Q: What is the target?

A: A MerR family transcriptional regulator from Actinomycetes, or possibly one domain of it. The binder is a nanobody, and both chains are numbered sequentially.

Q: The target sequence is: MSGRPEGLSIGQVARRTGLSVHTLRFYEREGVLLSAPARRAGRQRVYGEDDVAWLRLCVVLRASGMPLPEIRRYTELAREGEGTEGARLALLRDHEARVTDQMAELTRCLDLIRYKVAVYEDLTAAATGAPGHGCGGAPGAVDPAPHGAGPAGGTGGPGAE

The starting nanobody is: QVQLVESGGGLVQAGGSLRLSCAASGRKVRSLAYGWFRQAQGKEREFVATIIPILGDTYYTNSVKGRFTISRDDATNTVYLQMNSLKPEDTAIYYCAAALGDRGFLVTRPDGYNYWGQGTQVTVSS

Predicted starting complex, target first:
Amino acid sequence: MSGRPEGLSIGQVARRTGLSVHTLRFYEREGVLLSAPARRAGRQRVYGEDDVAWLRLCVVLRASGMPLPEIRRYTELAREGEGTEGARLALLRDHEARVTDQMAELTRCLDLIRYKVAVYEDLTAAATGAPGHGCGGAPGAVDPAPHGAGPAGGTGGPGAE
Amino acid sequence: QVQLVESGGGLVQAGGSLRLSCAASGRKVRSLAYGWFRQAQGKEREFVATIIPILGDTYYTNSVKGRFTISRDDATNTVYLQMNSLKPEDTAIYYCAAALGDRGFLVTRPDGYNYWGQGTQVTVSS
Repeated sequence: MSGRPEGLSIGQVARRTGLSVHTLRFYEREGVLLSAPARRAGRQRVYGEDDVAWLRLCVVLRASGMPLPEIRRYTELAREGEGTEGARLALLRDHEARVTDQMAELTRCLDLIRYKVAVYEDLTAAATGAPGHGCGGAPGAVDPAPHGAGPAGGTGGPGAE
Repeated sequence: QVQLVESGGGLVQAGGSLRLSCAASGRKVRSLAYGWFRQAQGKEREFVATIIPILGDTYYTNSVKGRFTISRDDATNTVYLQMNSLKPEDTAIYYCAAALGDRGFLVTRPDGYNYWGQGTQVTVSS
């Protein structure tokens, strides 16, 4: 009685979590909410701070690519409570490995992007005529060996760009 | 473990301010969720505020929203509760608490917290 005055509306929870009301209702139907909804279906749900905290965790799990069925399983284990810590850890370890693999792949992609940025920084600096700027044209950037260095020397071998 | 030591309590006039501190020491204090709870004479320990690690999310009981601010300083491993516009109803022993487990459904419940301080008295006179 004391300590639970009015709580939060679904609109307030949506604002607090960054979720749309549609997504919140979807999560409710999919069993991702901390509270079981059965007896309060059709009635306005009253949410508490524990619900907001739980949902913010779920937002992170979804944003990092955790499949909805795994989040549902995690939620079920959390509702069961004491004794399910090992099962919850196993789910999180599987997801940690997935996120770690994703980070490694993004790092490889970023390395390529950084290389291309450097190339175009050098090309645009060379286009402005700034002396002393190294082009991203390391040996081999365009035509590392003039193709006309062969037998004829001078035909068919204009530099590629 | 984790040891929690509160300070900053005292007597203050209604409308005044106090800042409580909770110094945390021990293993991996930066990865813990921290909360403040309070217990008025003759009542159960009630949730006041929580700060979650990594995301930095904060949660408050309705009666203190807009008046109290929980924060943490990772460099000093200290958690603060800034209490403004104090009311006689805020009179209680204030406890710092810390949790290792999944914090989502336990933010407001004392049984979700693994470590507790000794408490510091806050008395707000009218």

Where do they meet?

A: Mainly on the target's helices, around Glu49 to Val60, with Tyr74 and Arg88 also contributing. The nanobody uses CDR2, CDR3 and framework Lys65. Every structure and outcome here is computed, not measured.

Q: Is the binder's Phe105→Tyr mutant predicted to bind less well than the start?

A: No, about as well. In CDR3, Phe105 lies against the target's Leu34 and Trp54, while tyrosine lies against Trp54 and Leu57. Keeping the ring probably preserves enough hydrophobic contact.

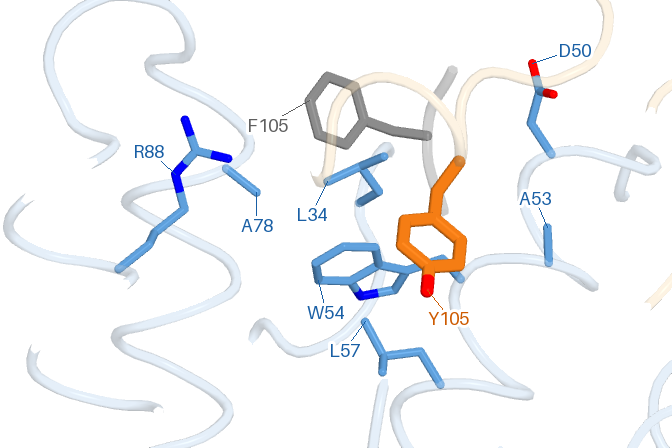
Phe105→Tyr near the target's Leu34, Trp54 and Leu57, with the old side chain gray, the new one orange and target residues blue. The close-ups each come from a single predicted structure, whose polar contacts are dashed; a bond that most other predictions lack is treated as absent in the text.

Q: Would a mutant with Asp57→Asn, Tyr59→Val and Leu106→Phe outcompete the best design so far?

A: No, it would plausibly lose, and no reliable complex emerges. In CDR2, Asp57 forms a salt bridge with the target's Arg56, and Tyr59 covers the target's Glu49, Val52 and Ala53. Leu106 only grazes the target. Losing the charge or the ring could matter, but their effects cannot be separated.

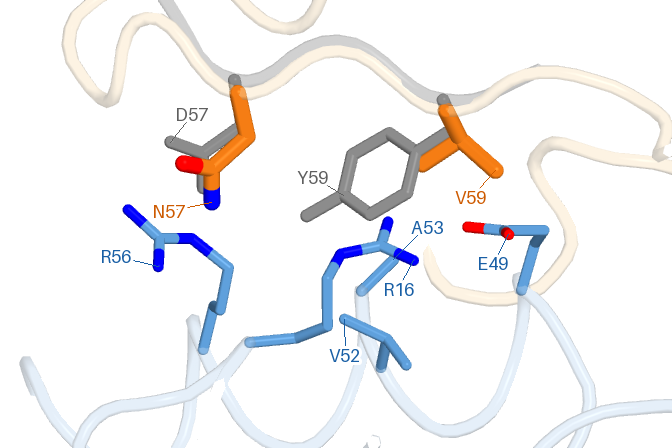
Asp57→Asn and Tyr59→Val, overlaid on the earlier pose, near the target's Glu49, Val52, Ala53 and Arg56.

Q: Could Asp57→Val alone cost the binder some of its grip?

A: Yes, the predicted grip loosens, and the pose becomes uncertain. Valine cannot pair with the target's Arg56, which suggests that the salt bridge helps hold CDR2 in place.

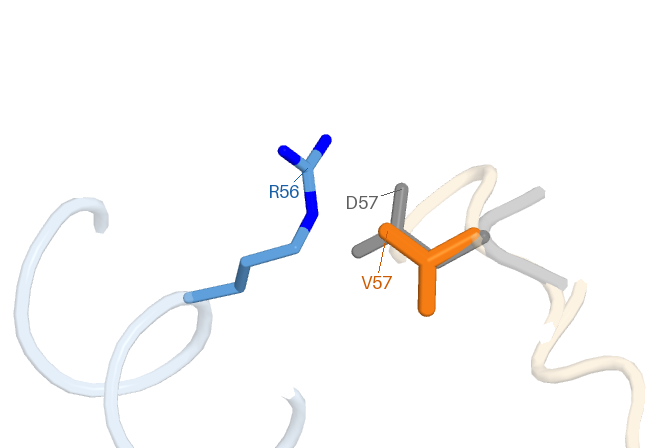
Asp57→Val, overlaid on the earlier pose, beside the target's Arg56.

Q: Does Tyr59→Arg weaken or strengthen the association?

A: It is predicted to weaken it, leaving no dependable pose. Arginine might seem a partner for the target's Glu49, but it is probably a poor substitute for a ring resting on Val52 and Ala53.

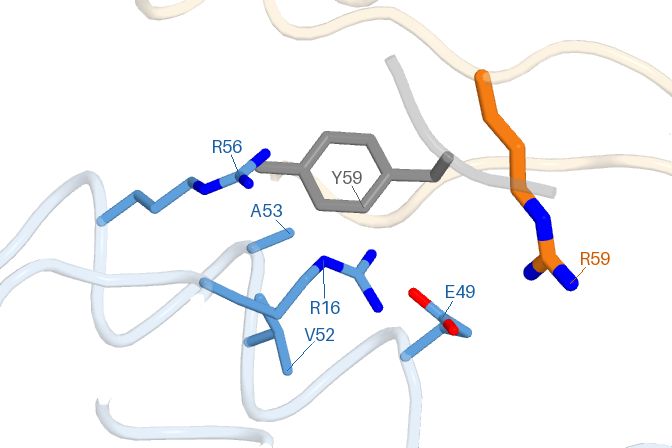
Tyr59→Arg among the target's Glu49, Val52, Ala53 and Arg56.

Q: Might the Thr108→Tyr mutant be expected to bind more poorly?

A: Yes, poorer binding is expected, with no convincing placement. Thr108, in CDR3, hydrogen-bonds to the target's Asp50 through both backbone and side chain. Tyrosine carries its hydroxyl much farther out and may be too bulky for that arrangement.

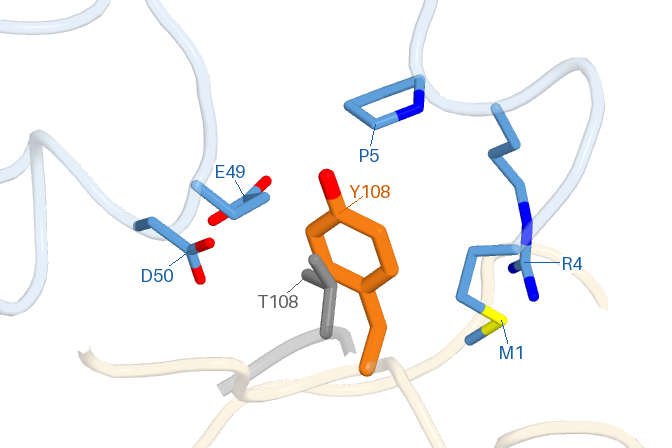
Thr108→Tyr near the target's Pro5, Glu49 and Asp50.

Q: In your opinion, does Asp102→Asn push affinity up or down?

A: Neither, by the prediction. Asp102, in CDR3, has a hydrogen bond to the target's Tyr74 and a salt bridge to Arg88, whereas asparagine only brushes Glu85 and Arg88. Elsewhere, binder Val107 gains contact with target Ala53, and binder Leu55 loses it with target Val60. The charge seems dispensable.

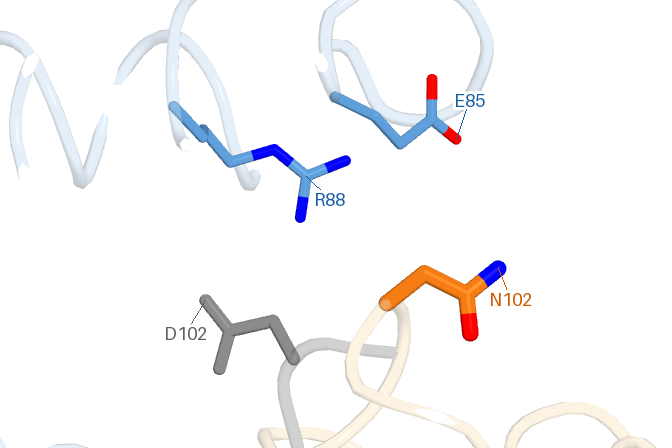
Asp102→Asn near the target's Glu85 and Arg88, with the old binder overlaid on the new pose.

Q: Does a mutant with Tyr59→Lys, Asp102→Phe and Gly104→Glu bind less well?

A: Yes, less well in the model, which finds no trustworthy pose. The Tyr59 ring and Asp102's polar contacts are removed, and an acid replaces Gly104, which skims the target's Asp50 and Ala53. Repulsion from Asp50 is possible, but no single cause is isolated.

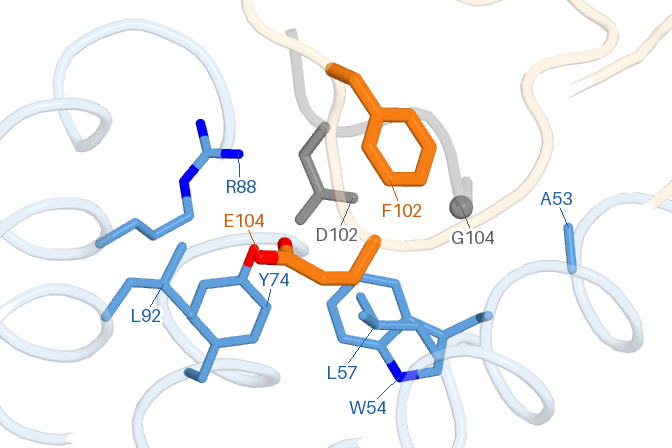
Gly104→Glu and Asp102→Phe, overlaid on the earlier pose, near the target's Ala53, Trp54, Tyr74 and Arg88.

Q: Would Tyr59→Arg with Gly104→Arg and Phe105→Met outcompete the best design so far?

A: No, it would plausibly lose, as no reliable complex is predicted. Both rings that rest on the target are gone. Tyr59→Arg is already unfavorable alone, and the other mutations do not rescue it.

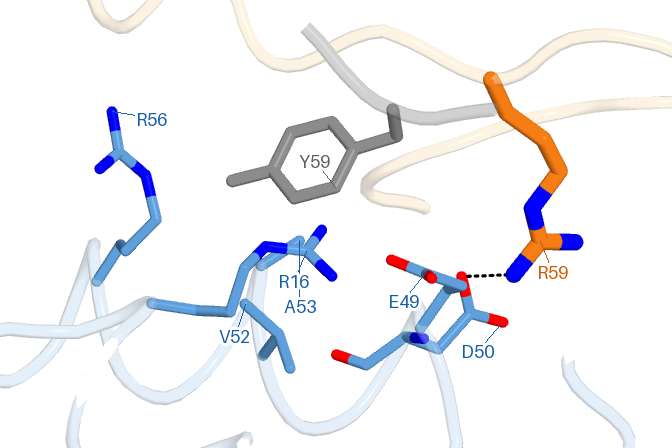
Tyr59→Arg near the target's Glu49, Asp50, Val52 and Ala53.

Q: Could Ser31→Ile loosen the binder's grip?

A: No, the predicted grip tightens greatly, and this becomes the best design so far. Neither residue at this CDR1 position makes steady contact with the target. Binder Val107 gains contact with target Ala53, while binder Asp102 loses its bonds to Tyr74 and Arg88. The contacts do not explain the gain; an effect on loop shape is one possibility.

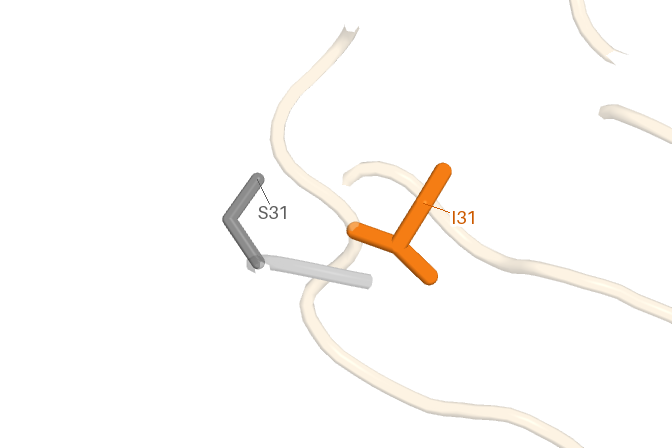
Ser31→Ile, with the old binder overlaid on the new pose and no target residue close enough to draw.

Q: With Ile31 carried forward, does Lys28→Gly weaken or strengthen the association?

A: It does neither in the prediction, so Lys28 stays. This CDR1 position has no lasting target contact before or after, so its side chain probably contributes little.

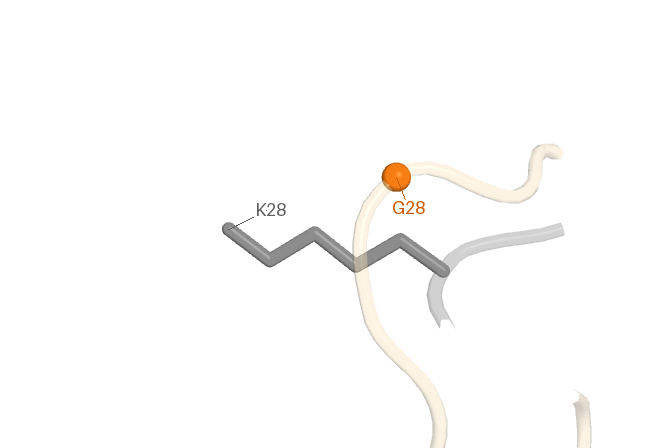
Lys28→Gly, with no target residue close enough to draw.

Q: Might a mutant with Phe105→Thr, Leu106→Val and Val107→Phe bind more poorly?

A: Yes, far poorer binding is expected, without a credible pose. Phe105 now rests on the target's Ala53, Trp54 and Leu57, and Leu106 grazes Leu34 and Asp50. Val107 touches Ala53 and Asp50, bonding to the latter through its backbone. Shrinking two side chains while enlarging the next may spoil this fit.

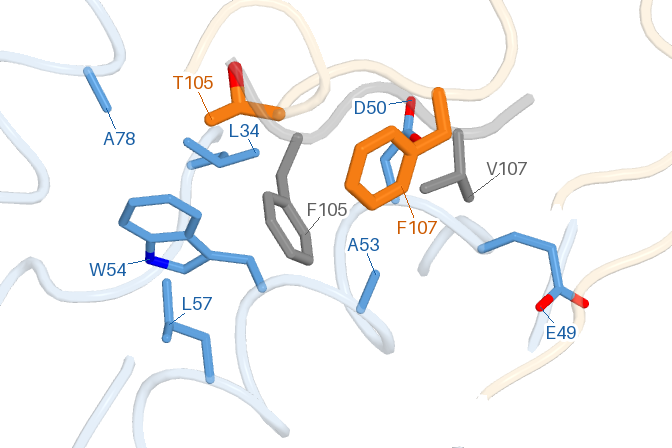
Phe105→Thr and Val107→Phe near the target's Asp50, Ala53, Trp54 and Leu57.

Q: Do Leu55→Gly, Tyr59→Pro and Asp102→Ser together push affinity up or down?

A: Far down, by the prediction, and the pose is unresolved. In this design, Leu55 only skims the target's Arg56 and Val60, and Asp102 skims Arg88. Tyr59 has the most contact to lose, and proline could distort the backbone, so it is the likeliest cause, though an unproven one.

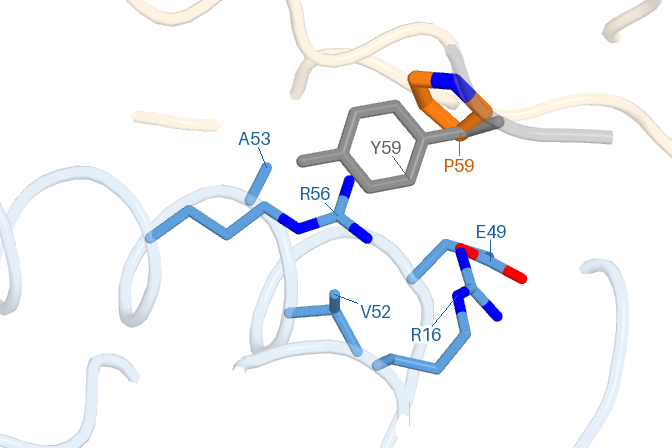
Tyr59→Pro near the target's Glu49, Val52, Ala53 and Arg56.

Q: Does the Phe105→Ile mutant bind less well than the best design so far?

A: No, it is predicted to bind about as well, and Phe105 stays. Isoleucine keeps contact with the target's Ala53 and Leu57 but gives up Trp54. Taken with tyrosine, this suggests that hydrophobic bulk matters more than a ring.

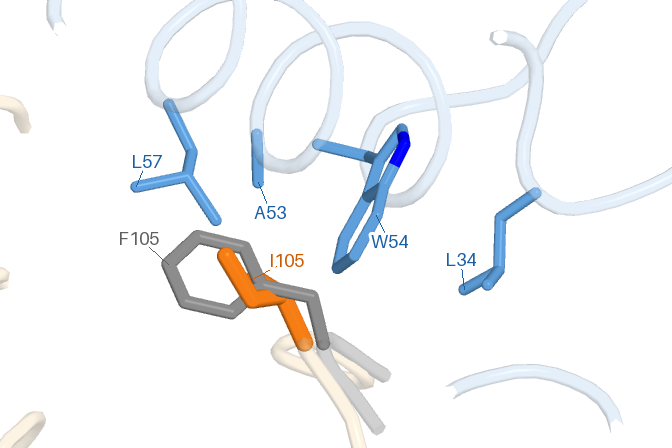
Phe105→Ile near the target's Leu34, Ala53, Trp54 and Leu57.

Q: Would a mutant with Ile54→Ala, Thr108→Ser and Gly112→Ala outcompete the best design so far?

A: Yes, plausibly by a wide predicted margin, and all three are carried forward. Binder positions 54 and 112 have no steady target contact before or after. Serine keeps both hydrogen bonds to the target's Asp50 but loses threonine's packing against Glu49 and Asp50.

Elsewhere, binder Leu55 settles on target Arg56, and binder Asp102 meets target Trp54 and bonds to Tyr74 again. Binder Val107 loses its packing against Asp50 and Ala53. The loops may sit better, but no single mutation can be credited.

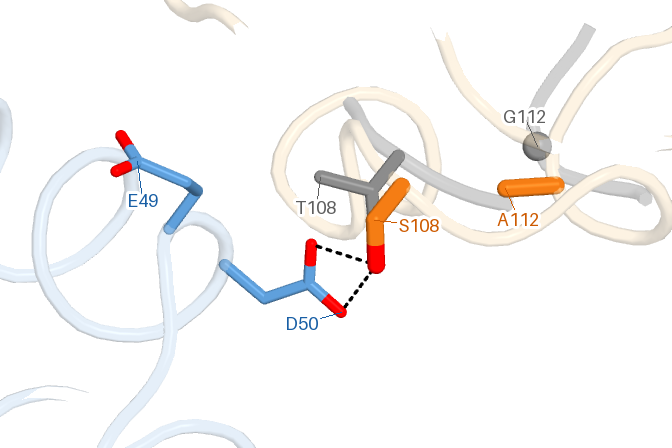
Thr108→Ser and Gly112→Ala, shown with the target's Glu49 and Asp50.

Q: Could Ile52→Phe, Tyr59→Asp and Ser108→Lys cost the binder some of its grip?

A: Yes, the predicted grip loosens greatly, with no reliable pose. Binder Ile52 only grazes the target's Ala53. Aspartate replaces the Tyr59 ring with a negative charge near the target's Glu49, and lysine removes the short hydroxyl side chain that bonds to Asp50. Any of the three could contribute.

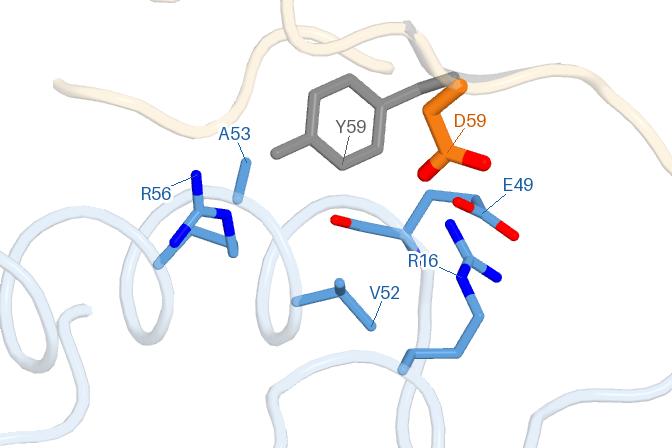
Tyr59→Asp, overlaid on the earlier pose, near the target's Glu49, Val52, Ala53 and Arg56.

Q: Which design is best overall?

A: The one with Ser31→Ile, Ile54→Ala, Thr108→Ser and Gly112→Ala. It has a confidently modelled interface and is predicted to bind far better than the start.

Its sequence is: QVQLVESGGGLVQAGGSLRLSCAASGRKVRILAYGWFRQAQGKEREFVATIIPALGDTYYTNSVKGRFTISRDDATNTVYLQMNSLKPEDTAIYYCAAALGDRGFLVSRPDAYNYWGQGTQVTVSS

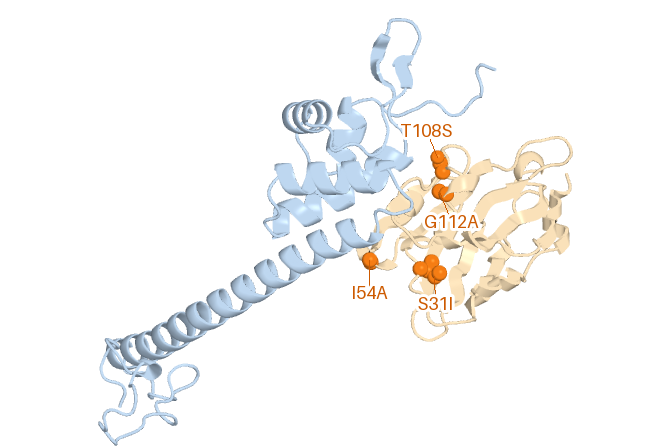
The final complex, with the target pale blue, the binder pale orange and the side chains that differ from the start as orange spheres.

Q: What does this target want from a binder?

A: In CDR2, the predictions favor aspartate at 57 to pair with the target's Arg56, and tyrosine at 59 to cover Glu49, Val52 and Ala53. Framework Lys65 also pairs with Glu49, though its importance is untested.

In CDR3, they favor a sizeable hydrophobic residue at 105, against the target's patch around Trp54 and Leu57. They also favor backbone bonds from 107 and 108 to the target's Asp50, with a small hydroxyl side chain at 108. Asp102 reaches the target's Tyr74 and Arg88 in the final design, but its charge appears optional.

They disfavor losing the acid at 57, replacing the ring at 59 or putting a large residue at 108. Positions away from the target deserve attention too, since isoleucine at 31 brings a large predicted gain without steady contact of its own.